Editing a minibinder against a SocA-like Panacea domain protein

The target is the antitoxin SocA-like Panacea domain-containing protein of Fusobacterium nucleatum.

Target sequence: MIYNIFKRSVKNMEKILNVAEYIFKEYYRISGEYIDEMKLQKLLYFSQRESLAILNKPMFSENFEGWKYGPVSREVRTYFTPKDGITTNTEDIKSENKYIINNIILEYGSLAS

Starting binder: NSLFSDGGDPEMLIERFQVVQRLTVLATAAIEDGDESHAEEIAQLRERLRELIRRHREIEASQ

In silico complex, binder last:
């Protein structure tokens, strides 16, 4: 019982690379422009911040580094490429997390149009 | 200057980052390990985070 509960709880959090790929695709869908890495990292951070504040849970368990230049995930940096997004296999994310991310893109994405 | 480059109060931006980092660690442990020993700290940090976000949005709205 307890072990299965932990397994289900871990499975409910997203992997950061899946969130990053969703941001990459959705930013392009909304704006017509390819997101750069620095903005992707910023929107990842704001998505996590919003999940903690609104849903009282992290969207993903991976932490950020490099506070001097802003929060940075090294894993995302490793796999992110311009125009192709995350270069390893990713999976779709839950609809409740998409809602949060879409609002973050609109609020903080600095969209031209 | 370096943190987000959005013109906000640097001390508030740093505090917000640190609160997010701490909350992520504690809330992940609560979910993964069923560790309820930090529940009050999680609630306090979340309330602090909500206040920091509210203040940041008010500053942006005034500019």
């Amino acid at each position: 019982m307890i072990y299965n509960i932990f397994k289900r709880s871990v499975k409910n959090m997203e992997k950061i690379l899946n969130v990053a790929e969703y941001i990459f695709k959705e930013y392009y869908r909304i704006s017509g422009e390819y997101i750069d890495e620095m903005k992707l990292q910023k929107l990842l951070y704001f998505s996590q911040r919003e999940s903690l504040a609104i849903l009282n849970k992290p969207m993903f368990s991976e932490n950020f580094e490099g506070w001097k230049y802003g929060p940075v995930s090294r894993e995302v940096r490793t796999y992110f490429t311009p125009k192709d997004g995350i270069t390893t296999n990713t999976e779709d994310i839950k609809s409740e997390n998409k809602y949060i991310i879409n609002n973050i893109i609109l609020e903080y994405g600095s969209l031209a149009s | 200057n370096s943190l987000f480059s959005d013109g906000g109060d640097p001390e508030m931006l740093i505090e917000r980052f640190q609160v997010v980092q701490r909350l992520t660690v504690l809330a992940t442990a609560a979910i993964e390990d069923g560790d309820e020993s930090h529940a009050e700290e999680i609630a306090q940090l979340r309330e602090r985070l909500r206040e920091l976000i509210r203040r940041h949005r008010e500053i942006e709205a005034s500019q």

Every structure and binding effect described here is inferred by computation rather than observed.

Step 1. We begin with the binder edits Leu3Ser, Gln21Glu and Arg46Asn. Leu3, in the opening loop, touches target Gly70. Gln21, in the first helix, hydrogen-bonds to the target backbone at Phe64, as Arg46, in the second helix, does at Leu52, Ala53 and Ile54. With these edits, the predicted verdict is impaired binding. All those bonds disappear, plausibly explaining the loss, and Ser3 and Asn46 only graze the target.

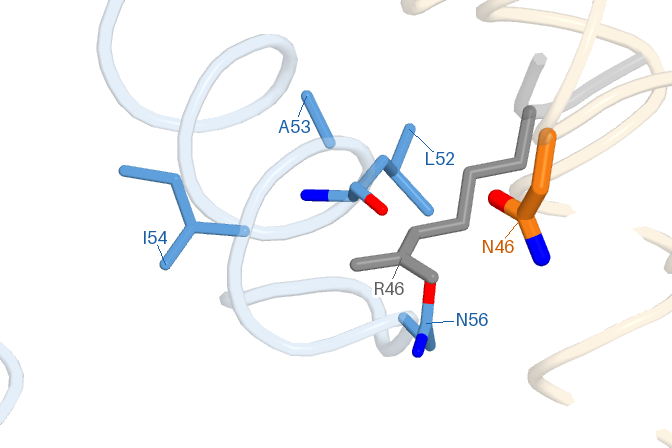
Arg46Asn, with the old side chain gray, the new one orange, and target Leu52, Ala53, Ile54 and Asn56 blue. In every panel, a dashed line is a polar contact in that particular model; the text goes by what most predictions agree on, which may be fewer bonds.

Step 2. Next come Leu3Phe and Phe4Trp in the loop, where Leu3 meets target Gly70 and Phe4 meets target Lys42, Tyr45 and Pro71. Predicted binding rises, and this variant replaces the start as our incumbent, the design we edit next. Phe3 spreads over target Lys42, Tyr45, Phe46, Gly70 and Pro71, while Trp4 hydrogen-bonds to the target backbone at Trp67 and Lys68. The rings seem to divide the work, one covering the surface and the other adding polar contacts.

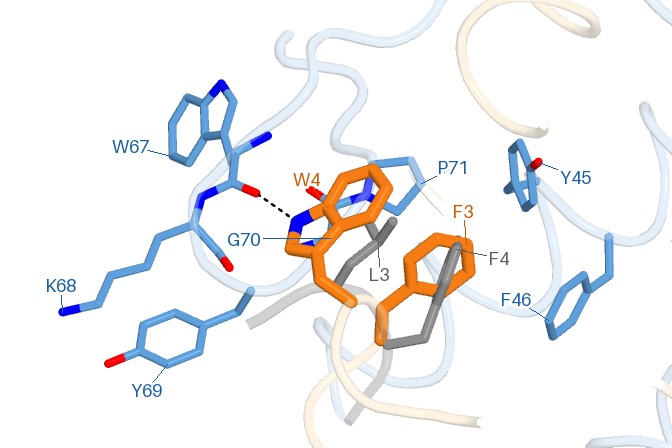
Leu3Phe and Phe4Trp beside target Tyr45, Phe46 and Trp67 through Pro71.

Step 3. Ile53Val and Arg57Asp alter the second helix. Ile53 rests on target Arg49, and Arg57 makes a salt bridge to target Glu107 and a hydrogen bond to target Tyr108. Afterward, the binder is predicted to bind far more loosely. Val53 keeps its contact, but Asp57 puts a negative charge beside Glu107, so attraction turning into repulsion is the likelier cause.

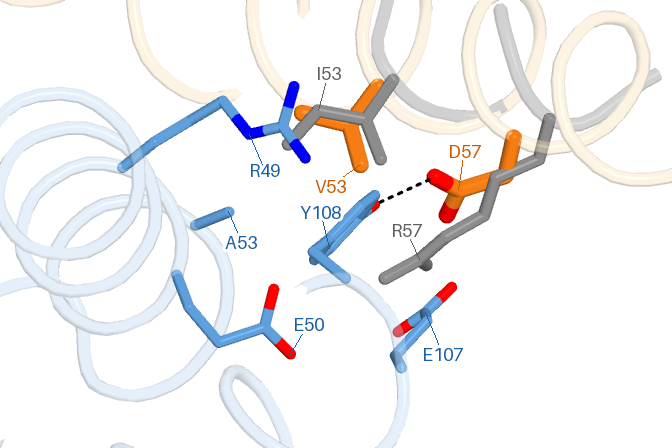
Arg57Asp and Ile53Val near target Arg49, Glu50, Glu107 and Tyr108.

Step 4. Now take Arg16Met, Glu47Ala and Glu60Leu. Arg16, in the first helix, lies against target Arg49, while neither second-helix glutamate has a steady partner. The variant is expected to far surpass the incumbent in binding, and all three edits carry forward. Met16 touches Arg49 without repelling it, Leu60 reaches target Tyr108 and Leu111, and Ala47 stays out of contact. Less repulsion and new hydrophobic contact may both help, but we cannot separate them.

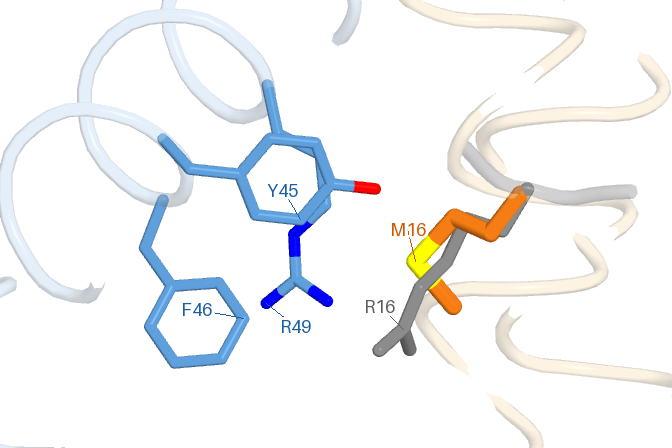
Arg16Met beside target Tyr45, Phe46 and Arg49.

Step 5. The edits are Leu23Arg, Val25Gly and Arg46Gln. Leu23 touches target Leu52, Val25 brushes target Asn63, and Arg46 holds the target backbone from Leu52 to Ile54. This variant is predicted to bind worse. Arg23 and Gln46 both bond to target Asn56, but the bond to target Ile54 goes, and binder Gln21 loses Asn63. Flexible glycine may also loosen the first helix.

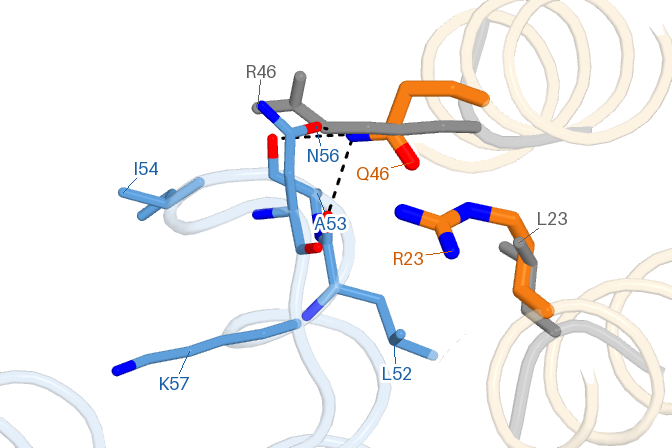
Arg46Gln and Leu23Arg near target Leu52, Ala53, Ile54 and Asn56.

Step 6. Consider Phe3Leu, Met16Phe and Arg57Ala. Phe3 covers the patch around target Tyr45, Met16 touches target Arg49, and Arg57 now pairs with target Glu50 and Glu107. If these go in, the computed verdict is severe impairment. Leu3 retains only target Gly70 and Ala57 has no steady partner, though Phe16 still meets Arg49. Lost aromatic coverage and lost salt bridges are both plausible causes.

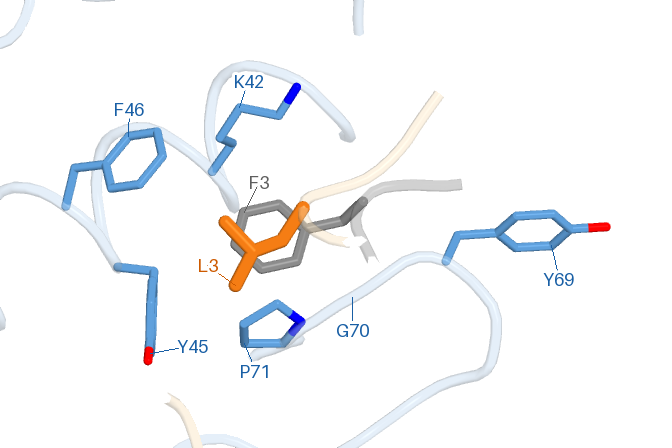
Phe3Leu among target Lys42, Tyr45, Phe46 and Tyr69 through Pro71.

Step 7. We turn to Glu32Arg, Leu49Trp and Arg57Lys. Glu32 touches target Met13, Leu49 sits against target Arg49, Leu52 and Ala53, and Arg57 holds its salt bridges. Modelled binding drops sharply. Arg32 bonds to target Ser61, but Trp49 keeps only Arg49, and Lys57, though still positive, makes neither bridge. Tryptophan may be too bulky here, and lysine may lack the reach and forked tip that serve arginine.

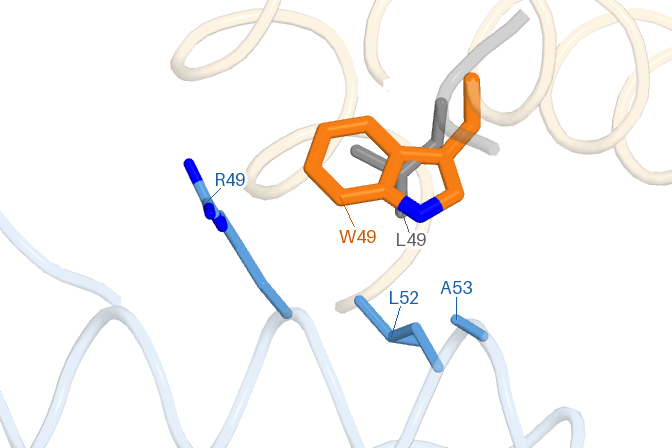
Leu49Trp beside target Arg49, Leu52 and Ala53.

Step 8. Here we have Asp6Glu, Val25Ile and Ala27Ile. Loop residue Asp6 pairs with target Lys42, Val25 grazes target Asn63, and Ala27 touches target Pro58. The binder is expected to bind much as before, so the incumbent stays. Glu6 and Ile25 behave like their predecessors, while Ile27 adds target Lys57. Small losses elsewhere may offset that gain.

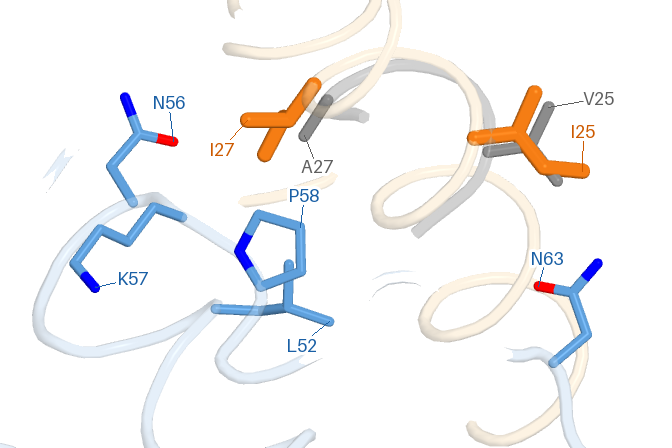
Ala27Ile and Val25Ile near target Lys57, Pro58 and Asn63.

Step 9. Next are Trp4Phe, Met16Glu and Gln21Met. Trp4 bonds to the target backbone at Trp67 and Lys68, Met16 touches target Arg49, and Gln21 bonds to target Asn63 and Phe64. The variant is expected to roughly equal the incumbent and is not kept. Phe4 and Met21 give up side-chain hydrogen bonds, while Glu16 gains a salt bridge to Arg49 and a bond to target Tyr45. These changes may cancel.

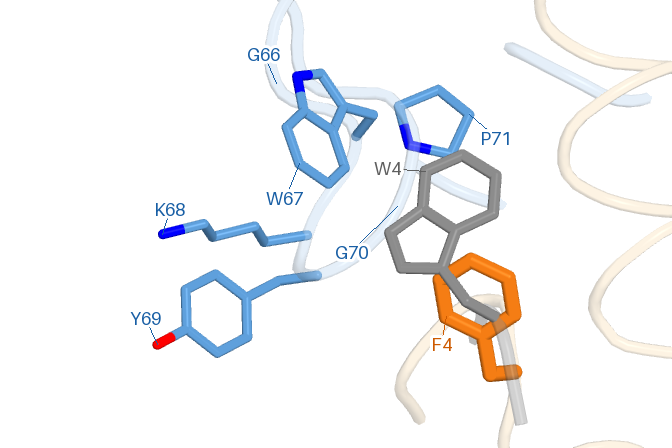
Trp4Phe alongside target Gly66 through Pro71.

Step 10. Met16Glu returns with Leu60Ile, replacing residues that touch target Arg49 and target Tyr108 and Leu111, respectively. This variant is predicted to bind about equally, leaving the incumbent in place. Glu16 again makes its salt bridge and hydrogen bond, while Ile60 loses Leu111. The new charge pair brings no evident net gain, perhaps because charged groups must shed water to meet.

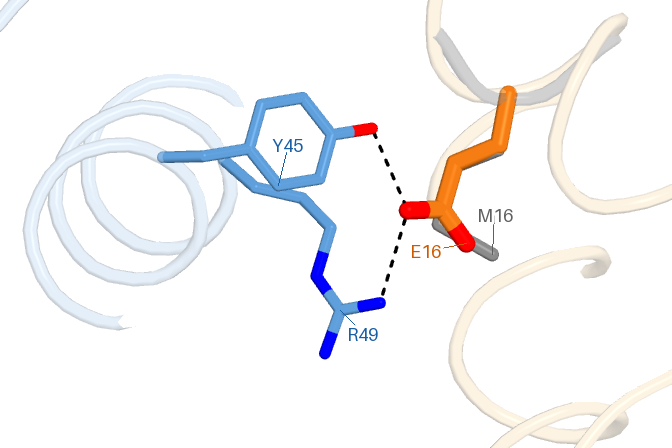
Met16Glu beside target Tyr45 and Arg49.

Step 11. Now come Ser2Asn, Glu11Pro and Gln21Asn. Ser2 touches target Tyr69, Glu11 has no lasting target contact, and Gln21 bonds to target Asn63 and Phe64. The predicted verdict is essentially no change, and the incumbent remains. Asn2 keeps Tyr69, and Pro11 stays off the interface. Asn21 loses the bonds to Asn63 but preserves the one to the Phe64 backbone, which may be enough.

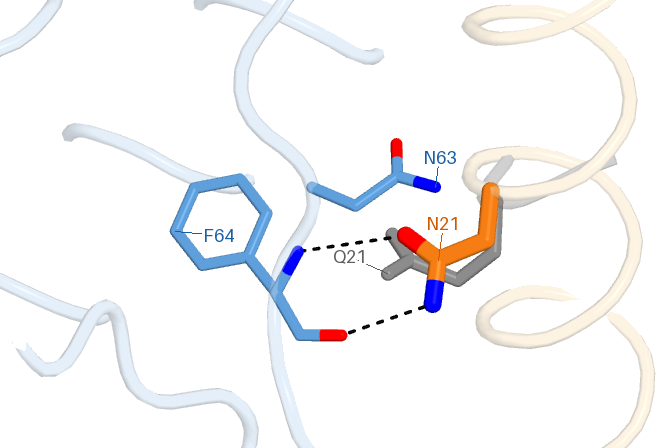
Gln21Asn beside target Asn63 and Phe64.

Step 12. Take Thr28Val, Ile53Val and Leu60Ala. On the target, Thr28 meets Met13 and Ser61, Ile53 meets Arg49, and Leu60 meets Tyr108 and Leu111. Computed binding stays about level, and nothing carries forward. Val28 adds target Pro58, Val53 keeps Arg49, and Ala60 loses both partners. This suggests that Leu60's contacts are dispensable, and that Arg57Asp did most of the harm in step 3.

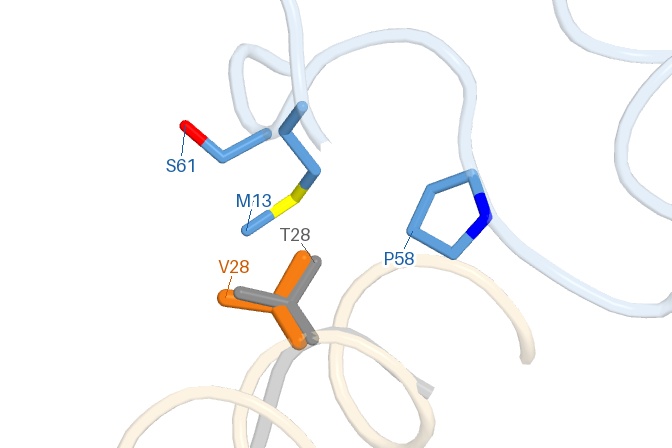
Thr28Val near target Met13, Pro58 and Ser61.

Step 13. The edits are Met16Trp, Phe17Met and Leu49Tyr. Met16 and Leu49 both touch target Arg49, with Leu49 also on target Leu52 and Ala53. Phe17 nestles among target Tyr45, Phe64, Glu65, Gly66 and Pro71. Afterward, the binder is predicted to bind much more loosely. Trp16 keeps Arg49, but Met17 holds only Tyr45 and Pro71, and Tyr49 loses Leu52 while bonding to the Arg49 backbone. Poorer filling of Phe17's site may contribute, as may crowding from the two new rings.

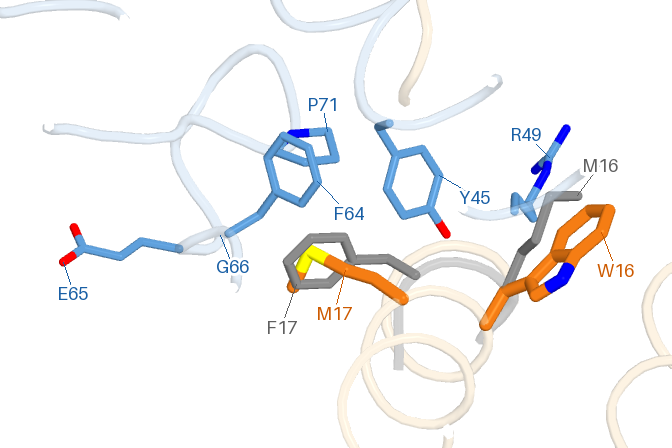
Phe17Met and Met16Trp among target Tyr45, Arg49, Phe64 and Pro71.

Step 14. Consider Asn1Leu, Phe17His and Ala27Trp. Asn1 skims target Tyr69, Phe17 fills the site by target Tyr45 and Phe64, and Ala27 touches target Pro58. The variant is expected to fall short of the incumbent. Leu1 hardly engages, and Trp27 adds target Phe6, Asn56 and Lys57. However, His17 loses packing against target Tyr45, Glu65 and Gly66, and binder Gln21 lets go of target Asn63. A smaller, more polar ring may suit this site less well.

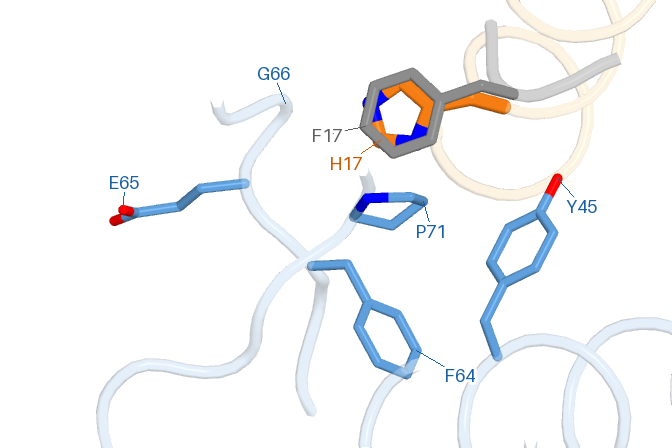
Phe17His among target Tyr45, Phe64, Glu65, Gly66 and Pro71.

Step 15. Phe17Gln, Glu32Lys and Ile53Arg change that same ring, along with the residues touching target Met13 and Arg49. This variant is predicted to bind far worse. It cannot be placed reliably on the target, so contacts offer no explanation. Chemistry suggests that losing the ring and bringing a positive charge toward Arg49 could both hurt.

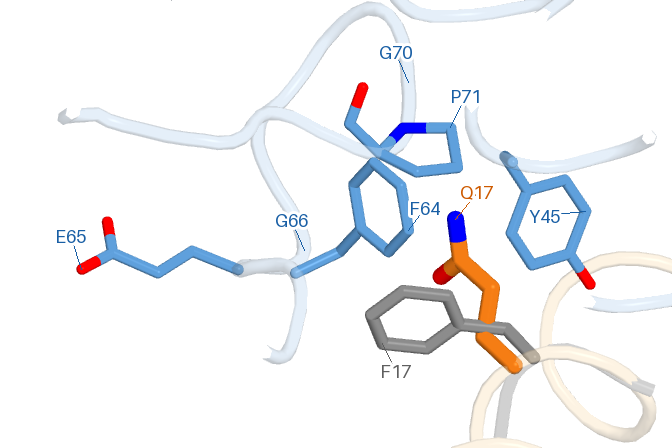
Phe17Gln, with the variant overlaid on the incumbent's pose, near target Tyr45, Phe64 and Pro71.

Step 16. We move to Ile31Met, Arg46His and Leu49Phe. Ile31 lightly brushes target Met13, Lys57 and Pro58, Arg46 bonds to the target backbone from Leu52 to Ile54, and Leu49 lies on that same target helix. Predicted binding drops. Met31 settles on Met13 and Phe49 keeps leucine's partners, but His46 touches only target Asn56. Histidine probably cannot reproduce arginine's hydrogen bonds to the helix end.

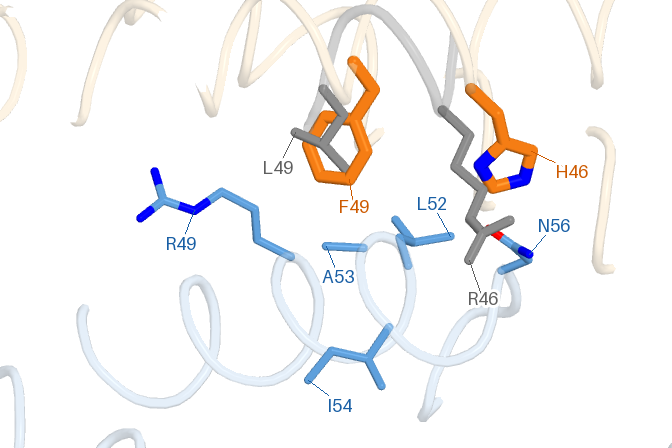
Arg46His and Leu49Phe beside target Arg49, Leu52, Ala53, Ile54 and Asn56.

Step 17. Next are Val20Tyr and Arg57Asn. Val20, in the first helix, sits against target Tyr45, Arg49 and Leu52, and Arg57 bridges target Glu50 and Glu107. With both introduced, the modelled verdict is impairment. Tyr20 gains hydrogen bonds to target Asn63 and Phe64, and Asn57 to target Tyr108. These apparently fail to repay the loss of both salt bridges and of binder Gln21's bonds to Asn63.

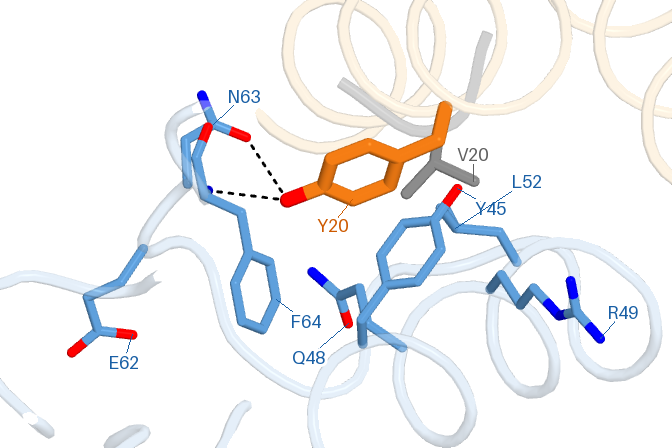
Val20Tyr among target Tyr45, Gln48, Leu52, Asn63 and Phe64.

Step 18. Here we have Phe17Tyr, Leu23Trp and Leu60Ile. Phe17 occupies its site by target Tyr45 and Phe64, Leu23 touches target Leu52, and Leu60 touches target Tyr108 and Leu111. Computed binding falls. Tyr17 bonds to the target backbone at Phe64 and Gly66, and Trp23 adds target Asn56, but Ile60 loses Leu111, and binder Gln21 and Thr24 lose contacts with target Asn63. The added bulk may nudge the first helix out of place.

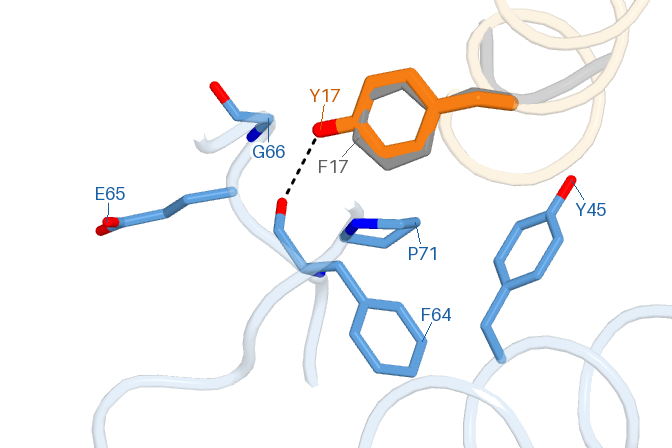
Phe17Tyr among target Tyr45, Phe64, Glu65, Gly66 and Pro71.

The best design overall is the one from step 4, carrying Leu3Phe, Phe4Trp, Arg16Met, Glu47Ala and Glu60Leu. It is predicted to bind far better than the start, with a confidently modelled interface.

Final binder: NSFWSDGGDPEMLIEMFQVVQRLTVLATAAIEDGDESHAEEIAQLRARLRELIRRHREILASQ

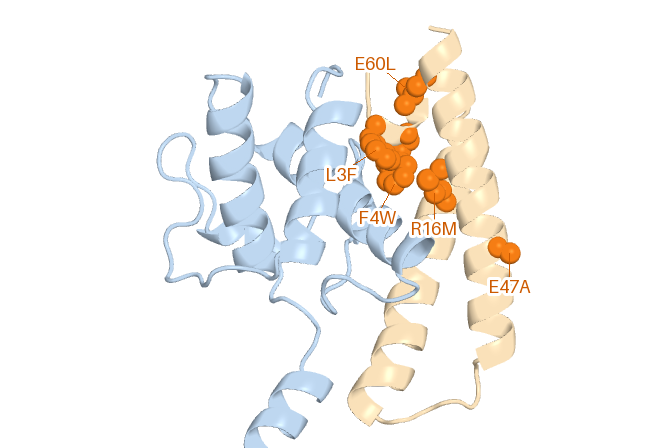
The whole final complex, with the target pale blue, the binder pale orange, and side chains that differ from the start as orange spheres.

So what does this target want? Because the edits always come in groups, advice on any one position is an inference. In the binder's loop, the predictions favor aromatic Phe3 and Trp4, covering the target around Tyr45 and Pro71 and bonding to its backbone. In the first helix, they favor methionine or glutamate at 16, phenylalanine at 17 and compact valine at 20, with some latitude at 21. In the second helix, they favor Arg46 for the backbone at the end of the target helix, a modest leucine at 49, and Arg57 for target Glu50 and Glu107. Binder positions 28 and 60 appear more forgiving.

The predictions argue against placing a positive charge at binder position 16 or 53, beside target Arg49, against replacing binder Phe17, Arg46 or Arg57 even with similar residues, and against large rings at binder position 49. Extra contacts elsewhere do not appear to make up for losing these anchors.